# Side-chain swaps in a minibinder against a bacterial toxin

The target, a bacterial toxin: MPKFLWSIEKNRALKEHSDRHICFEDIVAGIDAGGLLDDIEHPNFEKYPNQRILVVAFSGYVYAVPYIQEADGSLFLKTAFPSRRLRRIYLPGEDHDEET

The starting binder, 67 residues long: MTRREQLRELANGVHLKRLKRLLSPEDFRRVEAVFARLPTFEAKHRMLKAVGTSRDMEAAIAAAEAQ

Predicted starting complex, target first:
């Protein structure tokens, strides 16, 4: 039973993003490498009442990964984007140049 | 074990590794002692997050010890 699922089309769109070269395989690799920092409620719960966000460190960035838990317990990943705000919250005192 | 507990266990390991890198050996042993006595993955996660996101880690460790 797969633990993580995603749309193949969405994953292709992520890989093709000109400013970011992230895909869901990278997110899973980040989690497997010990980069999962948190699992939090979606900040817009009114619009997305069934979504949560994985906070994942990967390759020097911190990513927000909105997801839905499927009935079988698998996690369907909706998208992934870097967040400087989450980096400041979860990794305070680690100086970094602005990259976005 | 619930999916949420699995995610908390993974995150706990990440925070422990980070705190081991950032803290003196003495302060890290204080964190480990609190971690060991907490009964659930959620309680452990709450403590590690409070310490790891604090602007004053020593104060956060002392607060966790007082609980």
């Amino acid at each position: 039973m797969p633990k993580f699922l995603w749309s193949i089309e969405k994953n292709r769109a992520l890989k093709e993003h000109s400013d970011r070269h992230i895909c869901f395989e990278d997110i899973v690799a980040g989690i497997d490498a010990g980069g999962l920092l948190d699992d939090i409620e979606h900040p817009n719960f009114e619009k997305y009442p069934n979504q949560r966000i994985l906070v994942v460190a990967f390759s020097g960035y911190v990513y927000a990964v909105p997801y839905i838990q499927e009935a079988d317990g698998s996690l369907f990943l909706k998208t992934a984007f870097p967040s400087r705000r989450l980096r400041r919250i979860y990794l305070p005192g680690e100086d970094h140049d602005e990259e976005t | 074990m619930t999916r949420r507990e699995q995610l908390r266990e993974l995150a706990n390991g990440v925070h422990l590794k980070r705190l081991k890198r950032l803290l003196s050996p003495e302060d890290f042993r204080r964190v480990e002692a609190v971690f060991a006595r907490l009964p659930t993955f959620e309680a452990k996660h709450r403590m590690l997050k409070a310490v790891g996101t604090s602007r004053d880690m020593e104060a956060a460790i002392a607060a966790a010890e007082a609980q």

The site centers on a target strand, L36 through D39, where leucines sit next to aspartates. Binder helix 1 lies across it, reaching target G73 and L75 at one end and the loop from L91 to E94 at the other. Binder helix 3 meets target D38 and Y90.

None of these binders has been made or assayed; all structures and binding effects are predictions. Each trial is compared with the working design, the best sequence up to that point.

## Trial 1: R4→E/R8→Y

How does R4→E/R8→Y change affinity for the target? It is predicted to lower it.

In the starting binder, both helix 1 arginines lie near the like charge of target R52. Binder R8 also forms a salt bridge with target D38 and a hydrogen bond to the backbone of D39. The variant cannot be placed reliably on the target, and this trial cannot divide the blame between the swaps.

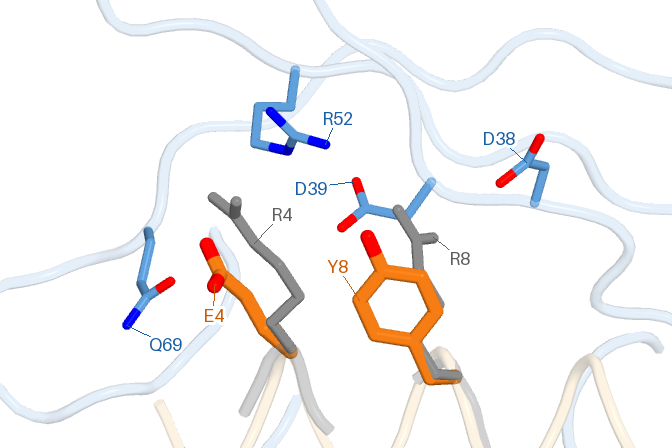
R4→E/R8→Y overlaid on the earlier pose, with old side chains in gray, new ones in orange, and target D38, D39, R52 and Q69 in blue. These views use one predicted model apiece and draw its polar contacts as dashes; the description keeps to bonds found in a majority of the models.

## Trial 2: L7→Q/R21→P

What would you expect L7→Q/R21→P to do to binding strength? The prediction is a severe weakening.

Binder L7 rests against target L36, D39, L54 and L75, while R21, farther along helix 1, pairs with target E94. The variant has no dependable binding position. Glutamine brings a polar amide to a largely greasy patch, and proline removes a charge and tends to break helices, so either could be responsible.

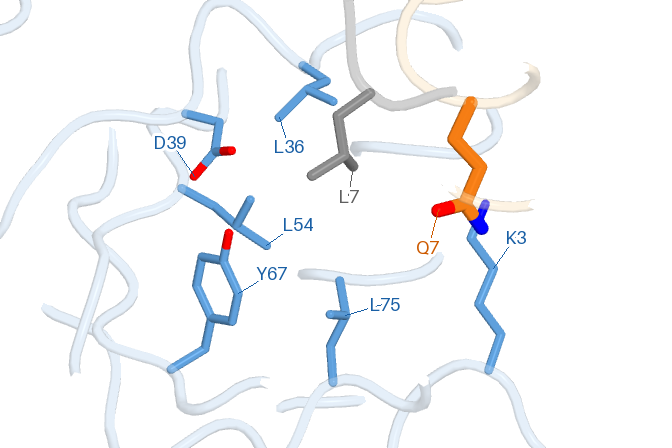
L7→Q overlaid on the earlier pose, near target L36, D39, L54 and L75.

## Trial 3: R4→G/G52→S

Evaluate R4→G/G52→S: better binder, worse binder, or equivalent? Better, by prediction, and both swaps enter the working design.

Binder G4 has no lasting contact with the target, where arginine sat near target R52. On helix 3, binder S52 only grazes target Y90 and P92, as glycine did. Binder R3 trades its hydrogen bond to target G73 for one to Y67 and a salt bridge with D39, itself approaching target R52. Less repulsion at position 4 may help, but neither swap is tested alone.

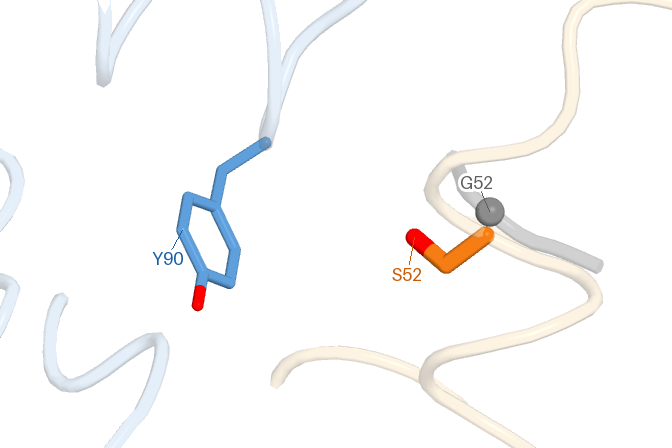
G52→S beside target Y90.

## Trial 4: L7→F

Suppose L7→F is up for ordering: does it hurt binding? Yes, predicted binding suffers badly.

Leucine at this helix 1 position nestles among target L36, D39, L54 and L75. With phenylalanine, no trustworthy complex emerges. Both side chains are hydrophobic, which suggests that the rigid ring has an unsuitable size or shape for the patch.

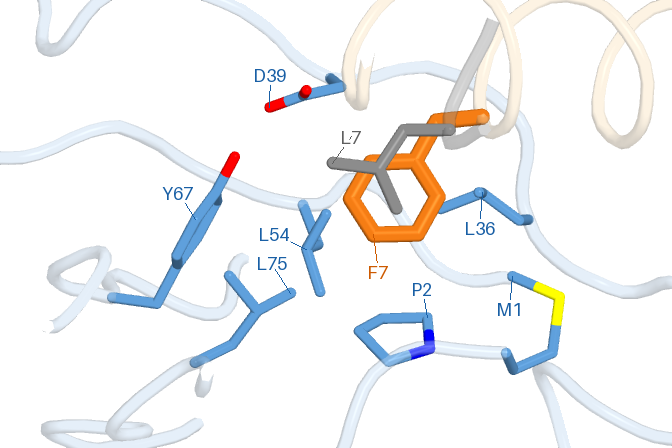
L7→F among target L36, D39, L54, Y67 and L75.

## Trial 5: R21→V

If R21→V goes into the binder, is the complex more or less stable? It is computed to be far less stable.

Binder R21 forms a salt bridge with target E94, which a short, uncharged valine cannot replace. The variant's placement is uncertain, but losing that charge pair is a plausible cause, as is valine's poor fit to helices.

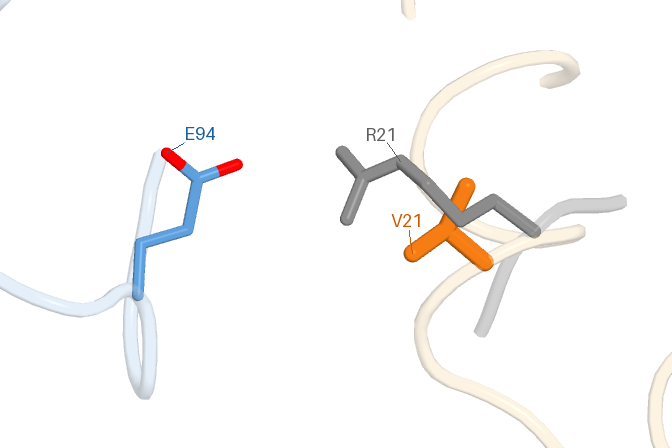
R21→V beside target E94.

## Trial 6: R8→Y

How does R8→Y alone change affinity? It raises predicted affinity greatly and joins the working design.

Going into this trial, binder R8 bonds to both the backbone and the carboxylate of target D39, but lies close to target R52. Tyrosine only brushes target D38, D39 and R52. Meanwhile, binder R3 leaves target D39, R52 and Y67 and returns to G73.

Relief of charge repulsion may outweigh the lost bonds. The same swap is part of the losing pair in trial 1, so its effect appears to depend on context, perhaps on glutamate versus glycine at binder position 4.

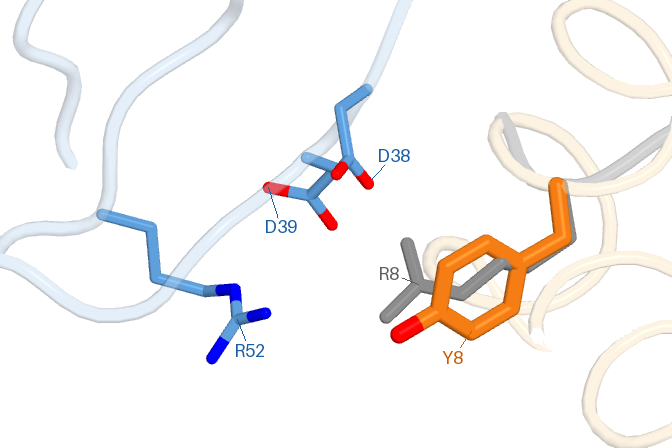
R8→Y near target D38, D39 and R52.

## Trial 7: R3→V

What, if anything, should R3→V do to binding strength? It is expected to weaken it sharply.

Near the start of helix 1, binder R3 lies against target P2, Q69, G73 and L75 and hydrogen-bonds to the G73 backbone. The valine variant finds no convincing position. Its side chain is probably too short to reach this area, and it cannot donate a hydrogen bond.

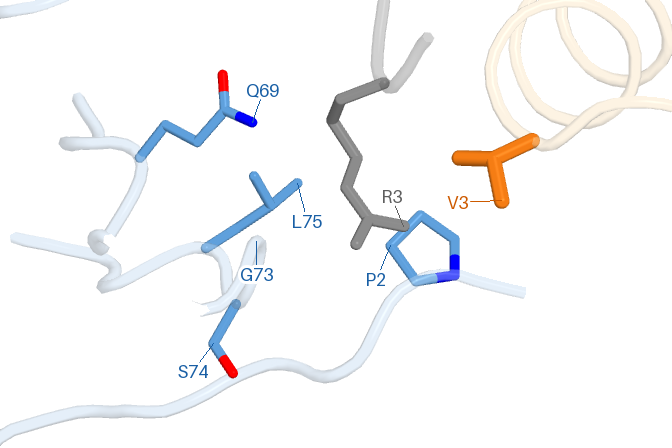
R3→V overlaid on the earlier pose, near target P2, Q69, G73 and L75.

## Trial 8: A11→M

Does A11→M make a better, worse or equivalent binder? A much worse one, according to the prediction.

Binder A11, a helical turn from L7, touches target L36. Methionine spreads over target L36, L37, D38 and D39, but binder L7 loses its hold on target L36 and L54. The longer side chain seems to gain its contacts by prying its neighbor away.

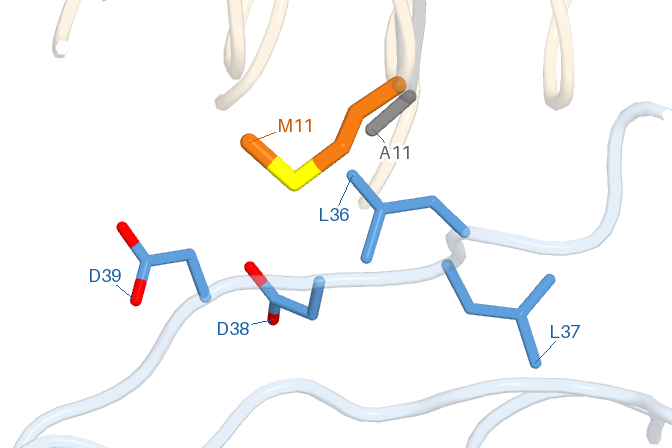
A11→M against target L36, L37, D38 and D39.

## Trial 9: L7→M

Before L7→M goes on an order sheet, is there a cost to binding? Yes, the predicted cost is large.

At binder position 7, methionine keeps leucine's contacts with target L36, D39 and L75 and adds P2, but misses L54. Binder R3 also loses its hydrogen bond to target G73. Leucine's forked tip may fill this patch in a way that a flexible, unbranched chain cannot.

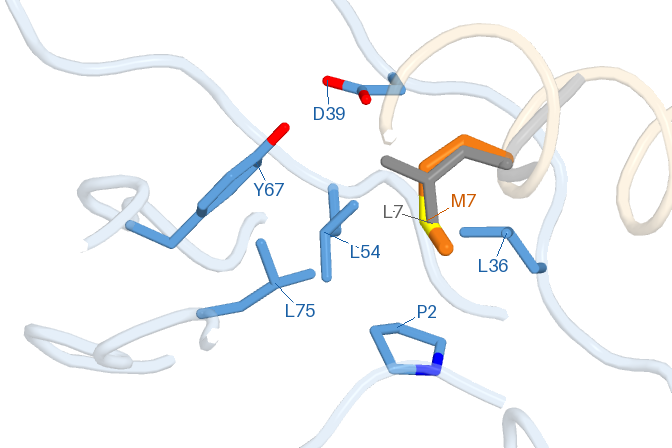
L7→M among target P2, L36, D39, L54 and L75.

## Trial 10: V14→I

With V14→I in the binder, is the complex more or less stable? The modelled complex is much less stable.

In the working design, V14 sits midway along helix 1, against target G34. Isoleucine is just one carbon larger, yet the variant cannot be positioned with confidence. The contacts do not explain so large a loss.

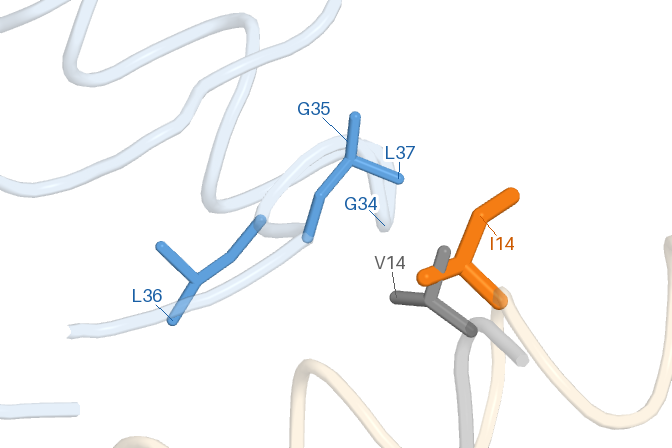
V14→I beside target G34, G35, L36 and L37.

## Trial 11: V14→F

How does V14→F change affinity for the target? Predicted affinity rises, and the swap is carried forward.

Where binder V14 meets only target G34, phenylalanine covers G34, G35, L37 and L91. Binder A11 gains packing against target L37, while binder H15 loses it. Glycines leave the target's backbone exposed, and a flat ring plausibly lies well there while reaching the leucines. Bulk alone is therefore unlikely to explain the isoleucine result.

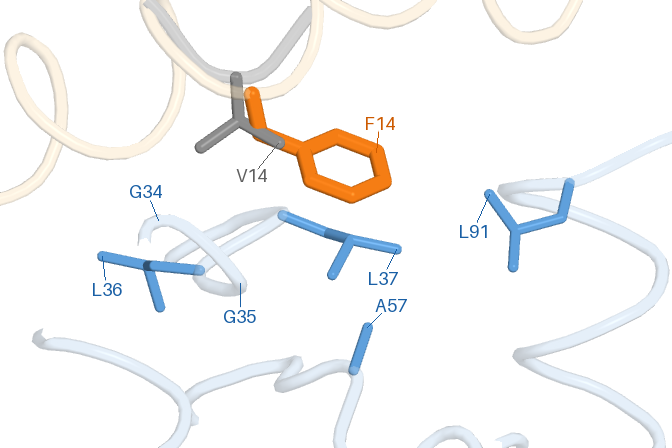
V14→F near target G34, G35, L37 and L91.

## Trial 12: S52→Q

What would you expect of binding strength after S52→Q? A steep drop is predicted.

Binder S52 only skims target Y90 and P92, whereas glutamine hydrogen-bonds to the Y90 backbone. However, binder T53 comes off target Y90, and binder R3 shifts from target G73 toward D39, Y67 and the like-charged R52. The new bond may not repay the disturbed packing. A similar R3 shift accompanies the gain in trial 3, so it is unlikely to be the whole cause.

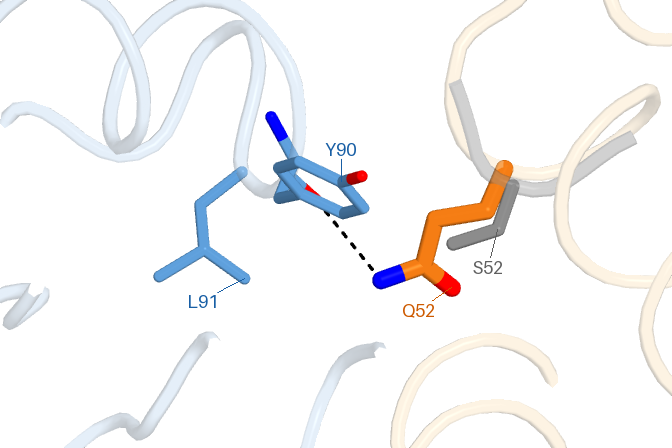
S52→Q beside target Y90 and L91.

## Trial 13: R3→H

Evaluate R3→H: is the binder better, worse or equivalent? It is predicted to be about equivalent, so the working design keeps R3.

Histidine gives up arginine's contact with target Q69 but still rests on G73 and bonds to its backbone. Binder H45 gains a hydrogen bond to the backbone of target L37. Set beside the valine result, this suggests that reaching G73 with a donor matters more than carrying a full positive charge.

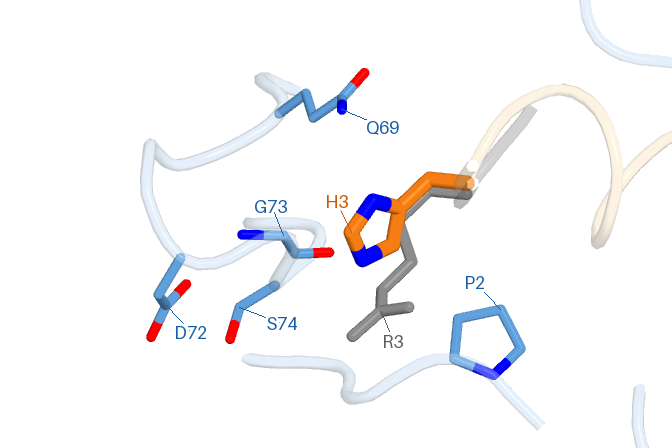
R3→H near target Q69, D72 and G73.

## Trial 14: L7→S

Would ordering the binder with L7→S mean giving up some binding? Yes, predicted binding suffers.

Binder S7 touches and hydrogen-bonds to target D39 but abandons leucine's contacts with L36, L54 and L75. Binder R3 also lets go of target G73, and binder A11 of target L36. The polar bond apparently cannot make up for the lost hydrophobic packing.

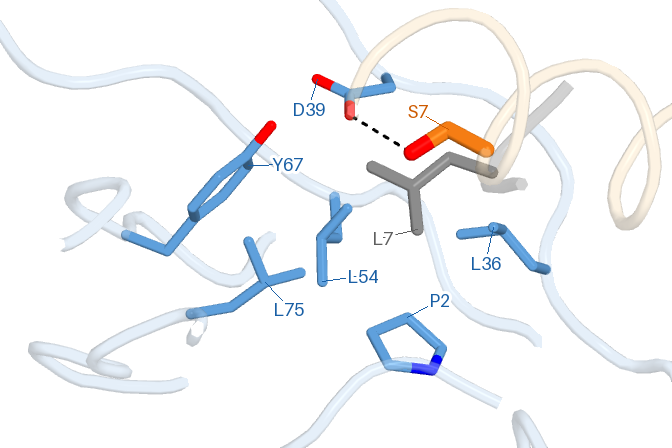
L7→S among target L36, D39, L54 and L75.

## Trial 15: F14→T

If F14→T goes in, does the complex gain or lose stability? Its computed stability is about the same, and F14 stays.

Binder T14 keeps the ring's contacts with target G34 and G35 and loses L37 and L91. In exchange it touches target L36 and hydrogen-bonds to the backbones of G34 and L36, while binder H15 settles against target L37 again. This exposed backbone seems to accept either a covering ring or a hydroxyl partner, and valine and isoleucine offer neither.

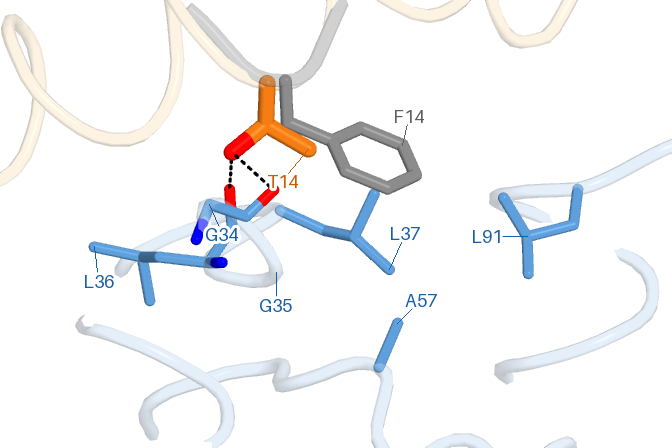
F14→T near target G34, G35, L36, L37 and L91.

## Trial 16: T53→L

How does T53→L change affinity? The prediction leaves it essentially unchanged, so the working design retains T53.

On helix 3, binder T53 leans on target Y90. Leucine does the same and also reaches target I89. The added contact brings no evident benefit, perhaps because it lies at the rim of the site.

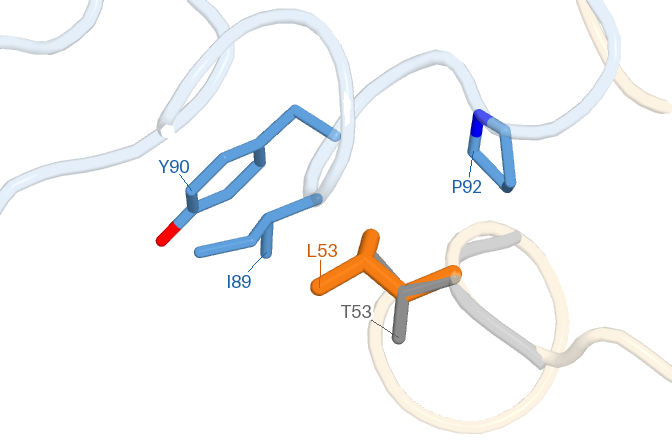
T53→L beside target I89, Y90 and P92.

## Trial 17: K49→D

What should K49→D do to the strength of binding, if anything? It is predicted to weaken it drastically.

Binder K49, on helix 3, lies against target D38 and Y90, forming a salt bridge with the first and a hydrogen bond with the second. The aspartate variant yields no reliable arrangement. It probably loses those bonds and brings a repelling negative charge close to target D38.

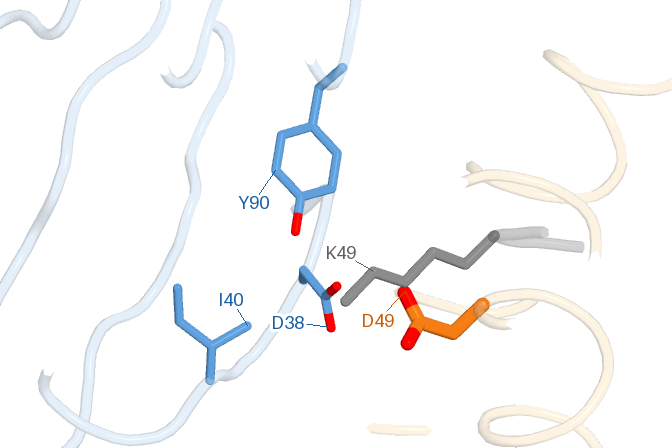
K49→D near target D38, I40 and Y90.

## The design with R4→G/R8→Y/V14→F/G52→S

The best design overall carries the swaps from trials 3, 6 and 11. It is predicted to bind far better than the start, and its interface is modelled with confidence.

Its sequence: MTRGEQLYELANGFHLKRLKRLLSPEDFRRVEAVFARLPTFEAKHRMLKAVSTSRDMEAAIAAAEAQ

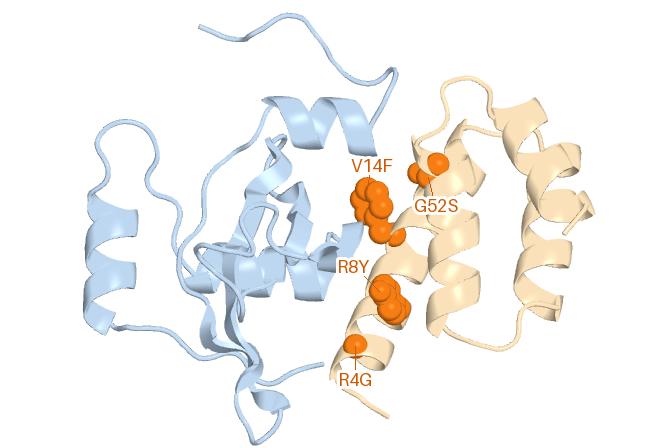
The whole final complex, with the target in pale blue, the binder in pale orange, and side chains that differ from the start as orange spheres.

## What this target wants from a binder

On helix 1, the predictions favor leucine at binder position 7, set against target L36, L54 and L75; phenylalanine, methionine and serine all do worse. Nearby position 11 does better with small alanine than with methionine. Position 3 suits arginine or histidine, which can bond to the backbone of target G73. Position 14 suits phenylalanine or threonine against the target's G34 and G35 loop, with valine poorer and isoleucine best avoided.

Positive charge is favored where it meets a target acid, as with binder R21 at target E94 and binder K49 at target D38. Near target R52, the best design instead has uncharged residues, tyrosine at position 8 and glycine at 4, though only the tyrosine is tested alone.

On helix 3, the predictions accept threonine or leucine at position 53 and disfavor glutamine at 52 and aspartate at 49. Binder L10, H15, R18 and H45 also contact the target but are never varied, so their preferences remain open. Across the site, the predictions argue against gaining a new contact at the expense of the packing around binder L7 or target Y90.